A nanobody against a NadR/Ttd14 AAA domain

The binder covered a strand of a bacterial NadR/Ttd14 AAA domain-containing protein, together with neighboring loops and helices. All structures and binding outcomes here were estimated by computation, and none was measured.

Target: MAGNLKVGVVGACGTGKSELVTRLKKRGIDAHHIAQEHSYTPHMWQIVTNPDILIYLKVSFNVSLERKNFNLTFDEFNEQLQRLRHAEAHADLIINTDSLTPDEVFEDVMTSLLEI

Starting nanobody: QVQLQESGGGLVQAGGSLRLSCAASGRTFSRYSIGWFRQAPGKEREFVAAVNSSGSSTYNADSVKGRFTISRDNAKNTVSLQMNSLKPEDTAVYYCAAGNDLIMKPETVLYWGQGTQVTVSS

Structure prediction before any mutation:
């Protein structure tokens, strides 16, 4: 069981970070969602959490809009991606969520963490 | 049986880029996770990166994070490894590997390719 690993989750709006972290915590995993997409400090994820495993959730602009029903402009989305660049470059596990349900994302993450 | 064929290796200067490809024949390629390992002379084969069967999830070794990107095209039965910001330490024979799990170890690999040489000069 990967219960003693600290897991950090980052991603733009619409990737389901909070839902994933909630589900991981219910399984006893030390999981943290990190609002890196809103931070002017590129490496805030390290300062705040310093996880053993960093998970980066990807989403396309159009899918992000559909999921969140936010009035998010393309420029605002790209600013989020800019703020996430350092975390993306250090991610252990990268998951494109565009065609995945929250259940599928969770199952993929659980499978990978158990294999580590 | 699955047969894996690597291509795209060669000589490149430090800081340069290469794109490796792995093509499969035989059984359905799309049911397997595909990864890359590398082996420098006198060293053990080392995991580089892997992508799961659907292509949605990738896992990367610490030594290549942010520099290498793995992707797959199941319609063409290929997996690619884009290698950027290459260093002399990346010099090795690169092997395509197929297995059941995203997180691969040499002992759990089901099928190996023949290998392609990558040489990064300083």
């Amino acid at each position: 069981m990967a219960g003693n690993l600290k897991v950090g989750v980052v991603g733009a709006c619409g990737t389901g970070k909070s839902e994933l972290v909630t589900r991981l915590k219910k399984r006893g995993i030390d999981a943290h969602h990190i609002a890196q997409e809103h931070s002017y400090t590129p490496h805030m994820w390290q300062i705040v959490t310093n996880p053993d495993i960093l998970i980066y959730l990807k989403v396309s602009f159009n899918v992000s809009l559909e999921r969140k029903n936010f009035n998010l402009t393309f420029d605002e989305f790209n600013e989020q991606l800019q703020r996430l660049r350092h975390a993306e470059a250090h991610a252990d596990l990268i998951i494109n969520t565009d065609s995945l349900t929250p259940d599928e994302v969770f199952e993929d993450v659980m499978t990978s963490l158990l294999e580590i | 049986q699955v047969q894996l064929q690597e291509s795209g290796g060669g000589l490149v200067q430090a800081g340069g880029s290469l794109r490796l490809s792995c093509a499969a024949s035989g059984r359905t390629f799309s049911r397997y996770s595909i990864g890359w390992f590398r082996q420098a002379p006198g060293k053990e084969r080392e995991f580089v990166a892997a992508v799961n069967s659907s292509g949605s999830s990738t896992y990367n070794a610490d030594s290549v994070k942010g520099r290498f990107t793995i992707s797959r095209d199941n319609a063409k039965n290929t997996v690619s490894l884009q290698m950027n910001s290459l260093k002399p330490e990346d010099t090795a024979v690169y092997y395509c590997a197929a297995g059941n799990d995203l997180i691969m170890k040499p002992e759990t690999v089901l099928y190996w390719g023949q290998g392609t040489q990558v040489t990064v000069s300083s």

Numbering is sequential along each chain, and all mutations were in the binder. Binder S56, T58, N60 and G66 made backbone-to-backbone hydrogen bonds with target N96, I94, D92 and A89, respectively. Binder K65 formed a salt bridge with target D92, and CDR3 lay against target E115 and I116. The starting nanobody was the first working design.

1. The first mutant combined S56K and S57R in CDR2 with L102A in CDR3. S56 had bonded to target N96, S57 had grazed target L93–I95 and D108, and L102 had grazed target L93, S112 and E115. With these swapped in, the binder ended up far weaker in prediction. No reliable pose emerged; two long cations may have crowded the strand pairing.

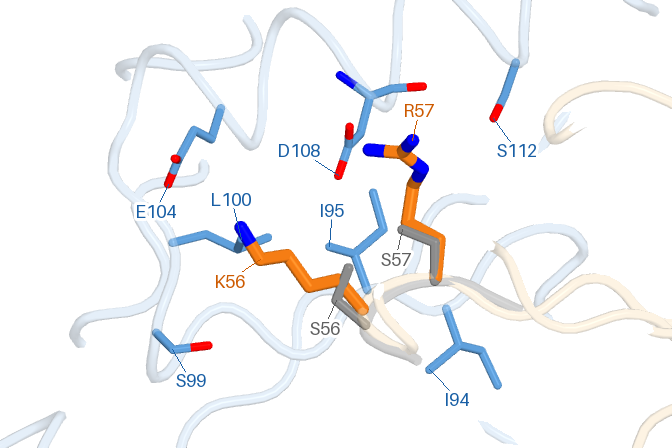
S56K and S57R overlaid on the earlier pose near target I94, I95, L100 and D108, with old side chains gray, new ones orange and target residues blue. Throughout, dashed lines are the polar contacts of just the one model drawn; some don't hold up in repeat predictions, and the text doesn't count them.

2. S57G, T58S and D101L altered the lightly touching S57, the strand-paired T58 and a CDR3 aspartate pressed against target E115. This mutant was expected to show much weaker binding than the working design. Its placement was uncertain. Glycine and serine favor strands less than threonine does, so CDR2 may have loosened.

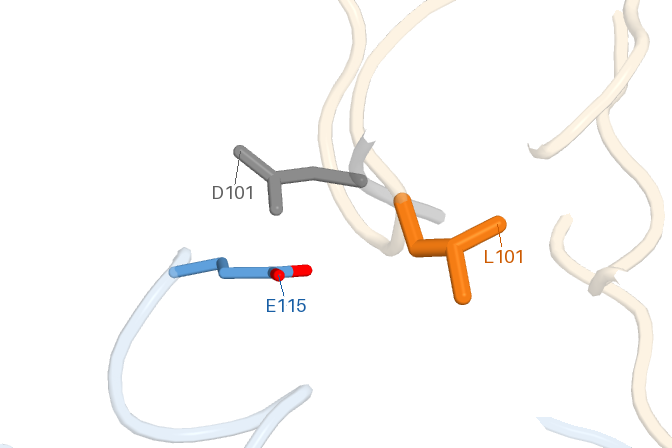
D101L overlaid on the earlier pose beside target E115.

3. S57Y and T58V changed two residues along the target strand, while I103V shortened a CDR3 side chain packed against target E115 and I116. By prediction, this mutant might well bind far less tightly. It found no convincing pose, and added bulk could not be distinguished from lost packing as the cause.

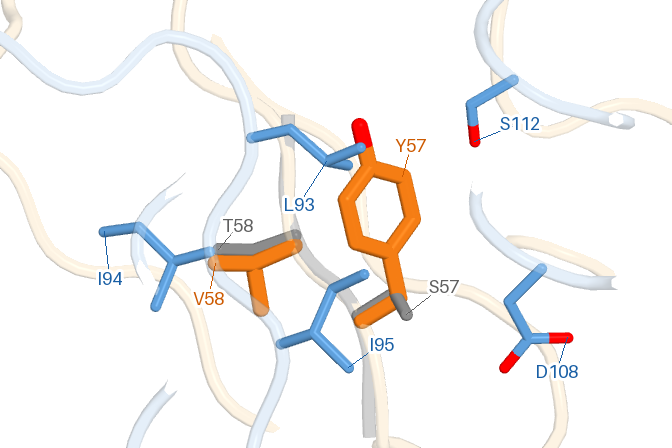
S57Y and T58V overlaid on the earlier pose near target L93–I95.

4. S57D and T58S, beside target I94, accompanied D101E, next to target E115. These swaps left a much weaker predicted binder, without a dependable pose. Acids near target D108 and E115 plausibly met repulsion.

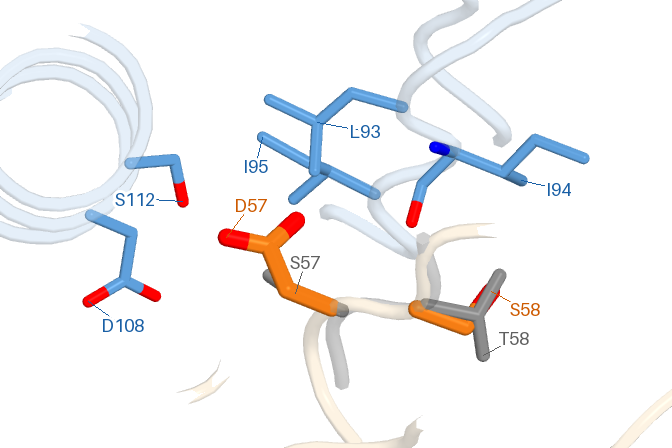
T58S and S57D overlaid on the earlier pose near target I94 and D108.

5. S56I, S57D and T58V replaced three hydroxyl-bearing residues running along target I94–N96. Far weaker binding was expected than for the working design. The complex was poorly defined. Although the backbone could in principle still pair, the new side chains may not have suited the surface beside it.

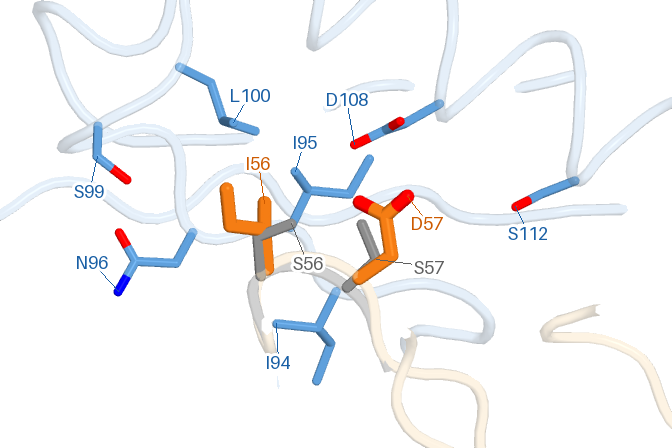
S56I and S57D overlaid on the earlier pose near target N96, L100 and D108.

6. I103F replaced the isoleucine that packed on target E115 and I116 and hydrogen-bonded through its backbone to E115. Taken alone, it was predicted to bind far less tightly. No trustworthy pose remained, suggesting that an aromatic ring fitted poorly where a branched aliphatic group had sat.

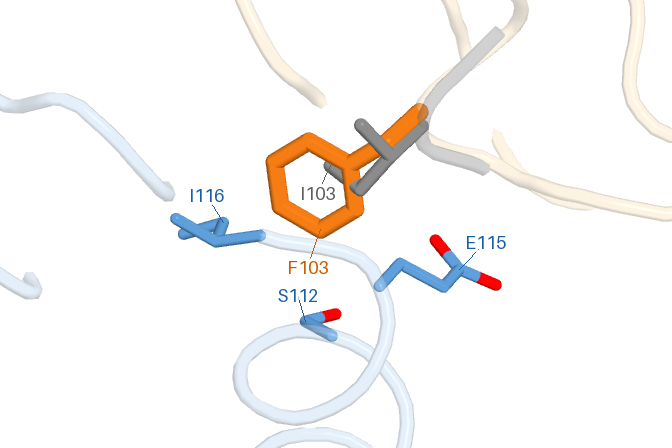
I103F beside target S112, E115 and I116.

7. S57L enlarged the serine skimming the target strand, and D101R reversed the charge facing target E115. With both in place, modelled binding ended up far weaker. The binder had no settled position; any charge attraction was perhaps outweighed by bulk at either site.

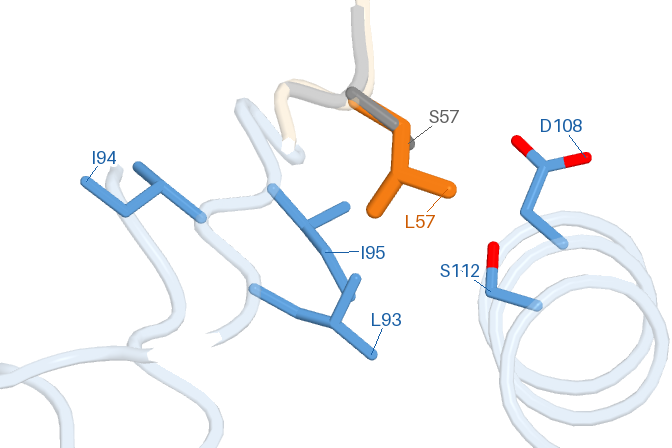
S57L near target L93–I95, D108 and S112.

8. S56T added a methyl group to the residue paired with target N96, and P106K changed a CDR3 position without steady target contact. The pair was expected to show stronger binding and became the working design. T56 kept the backbone bond and now packed on target L100, while K106 made no lasting contact. The new packing offered a likely explanation, though neither mutation was tested alone.

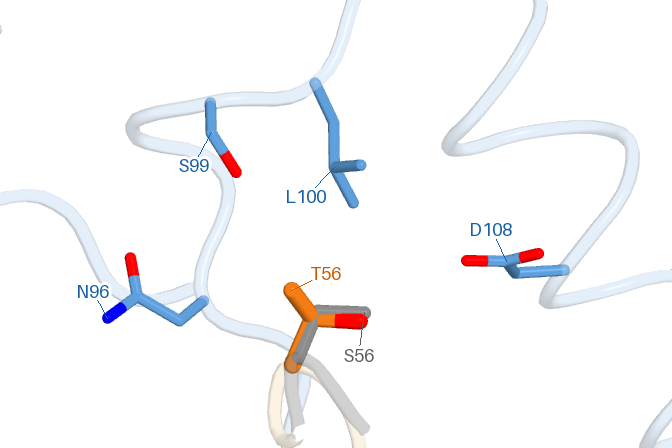
S56T among target N96, S99, L100 and D108.

9. D101L, now by itself, removed the acid that lay against target E115. Taken alone, it was predicted to bind much less tightly than the working design. No credible pose was found. Leucine removed the like charge, but presumably set a greasy group against a carboxylate that needed water or a polar partner.

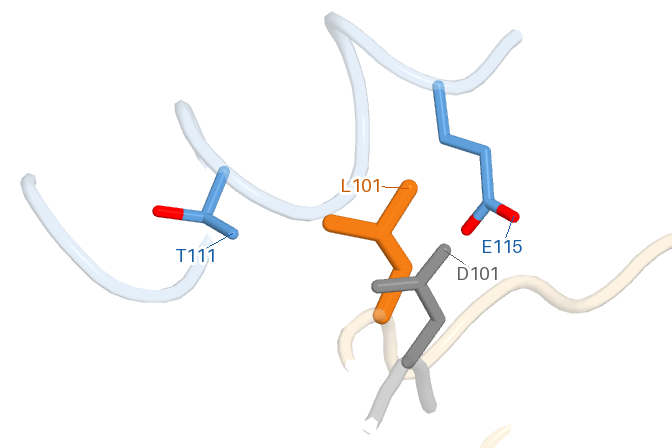
D101L near target T111 and E115.

10. G99A added a methyl to a CDR3 glycine with no steady target contact. After this swap, predicted binding was about unchanged, and the mutation was not kept. A99 also stayed clear of the target. Binder Y59 lost packing on target L93 and binder L102 lost its backbone bond to target E115, so both contacts seemed dispensable.

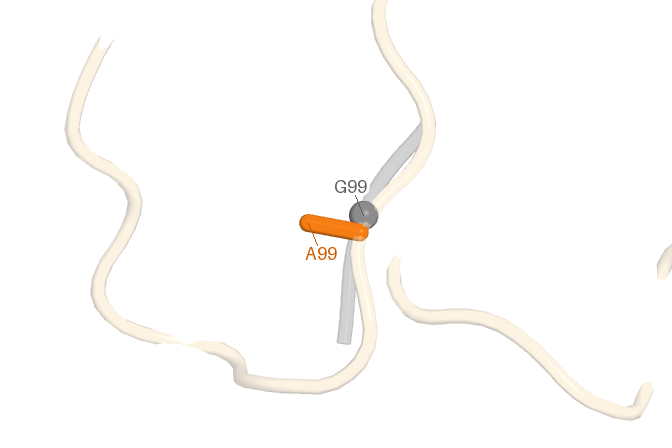
G99A, with no target residue close enough to draw.

11. S57R and T58A changed the residues skimming and pairing with the target strand, and L102M replaced a residue whose backbone bonded to target E115. Much weaker binding was expected, and no pose was reliable. Every mutant altering S57 had fared this way, though always with other mutations present.

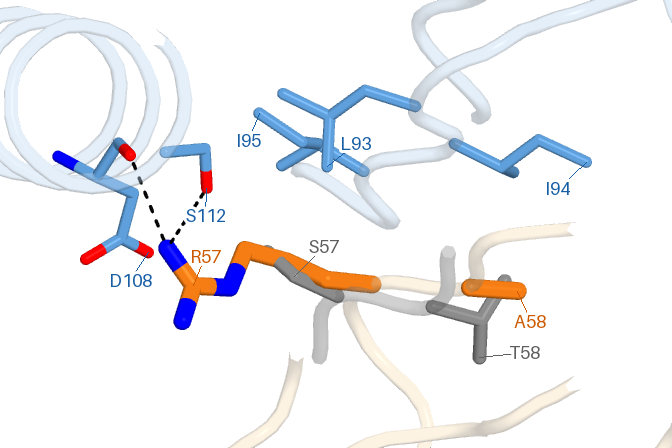
S57R and T58A near target L93–I95 and D108.

12. T56S and T58S removed methyl groups from residues paired with target N96 and I94, and I103F replaced the side chain packed on target S112, E115 and I116. This mutant, by prediction, might well bind far less tightly. The three residues kept their backbone bonds, but packing on target L100 and S112 disappeared, as did binder Y59's contact with target L93 and binder N60's bond to target D92. The fit had apparently loosened at several points.

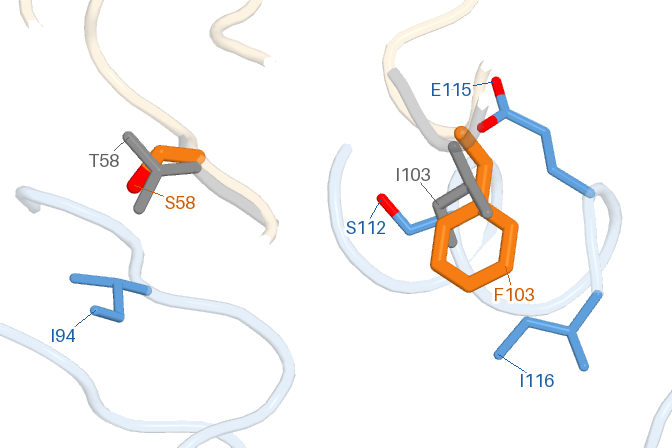
I103F and T58S with target I94, S112, E115 and I116.

13. D101S put a small, neutral residue in place of the aspartate beside target E115. With it swapped in, the binder ended up stronger in prediction and became the working design. S101 hydrogen-bonded to target E115, and binder K65 gained a bond to the backbone of target H90. Binder L102 and I103 lost their backbone bonds to target E115, and binder Y59 left target L93. Serine probably turned repulsion into a hydrogen bond, which leucine could not form, without the length of arginine or the charge of glutamate.

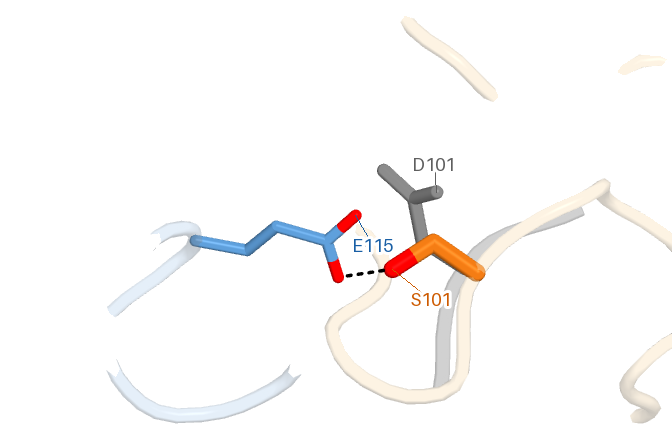
D101S beside target E115.

14. K105F replaced a CDR3 lysine that only brushed target E115. The mutant was expected to show weaker binding and was set aside. F105 brushed the same residue, while binder K65 lost its bond to target H90. A cation may have suited this acidic neighborhood better, although the local contacts explained little.

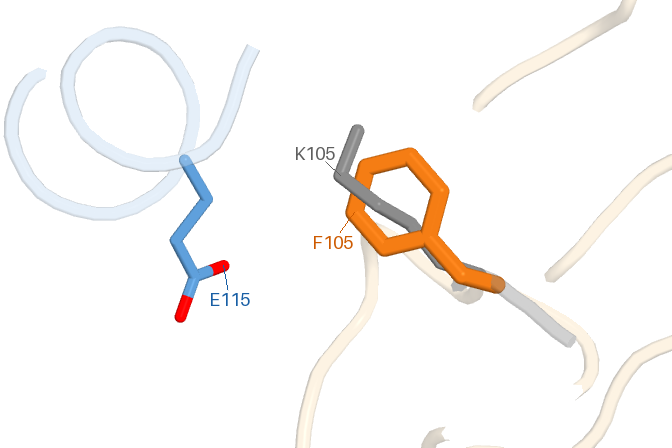
K105F near target E115.

15. Y59R replaced the CDR2 tyrosine packed against target D92 and I116. Taken alone, it was predicted to bind far less tightly, and no well-defined pose survived. Possible attraction to target D92 apparently could not replace the ring's packing.

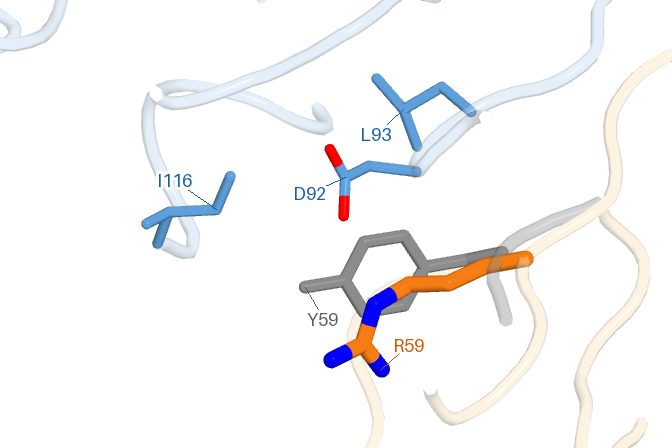
Y59R near target D92, L93 and I116.

16. F29D and R31T in CDR1 were combined with M104L in CDR3; none of the old residues had steadily touched the target. These swaps yielded a stronger predicted binder, which was kept. The new residues also lacked steady contacts, and binder T56 lost its packing on target L100, so the contacts did not explain the gain.

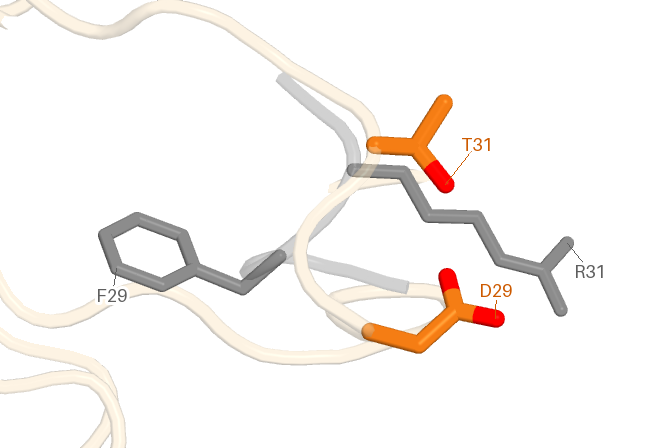
F29D and R31T, with the old binder laid onto the new pose and no target residue close enough to draw.

The best design overall carried F29D, R31T, S56T, D101S, M104L and P106K. It was predicted to bind far better than the starting nanobody, with a confidently modelled interface.

Final nanobody: QVQLQESGGGLVQAGGSLRLSCAASGRTDSTYSIGWFRQAPGKEREFVAAVNSSGTSTYNADSVKGRFTISRDNAKNTVSLQMNSLKPEDTAVYYCAAGNSLILKKETVLYWGQGTQVTVSS

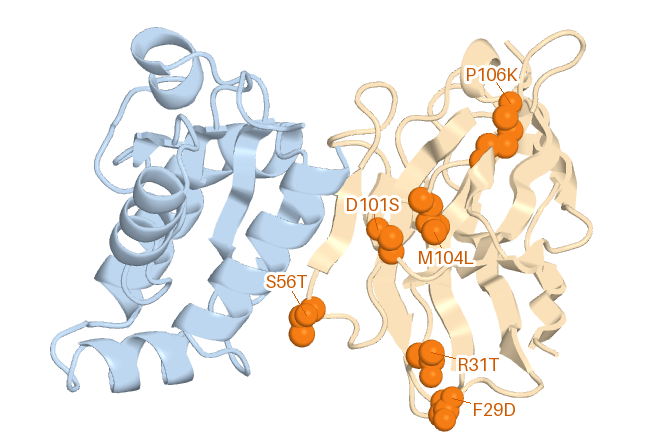
The final complex, with the target pale blue, the binder pale orange and side chains differing from the start as orange spheres.

The predictions favored a binder that paired its backbone with target A89, D92, I94 and N96 through G66, N60, T58 and T56. Small hydroxyl-bearing side chains at binder positions 56–58 accompanied every improvement, although their individual roles were not isolated. Binder Y59 supplied a ring against target D92 and I116, and binder K65 a salt bridge to target D92.

Around target E115, the predictions favored a small, neutral hydrogen-bond donor at binder position 101, isoleucine at 103 to pack across target S112, E115 and I116, and lysine at 105, which in the final design bonded to the backbone of target E115. They disfavored an acid or leucine at 101, phenylalanine at 103 or 105, arginine at 59, and several simultaneous changes along the paired strand.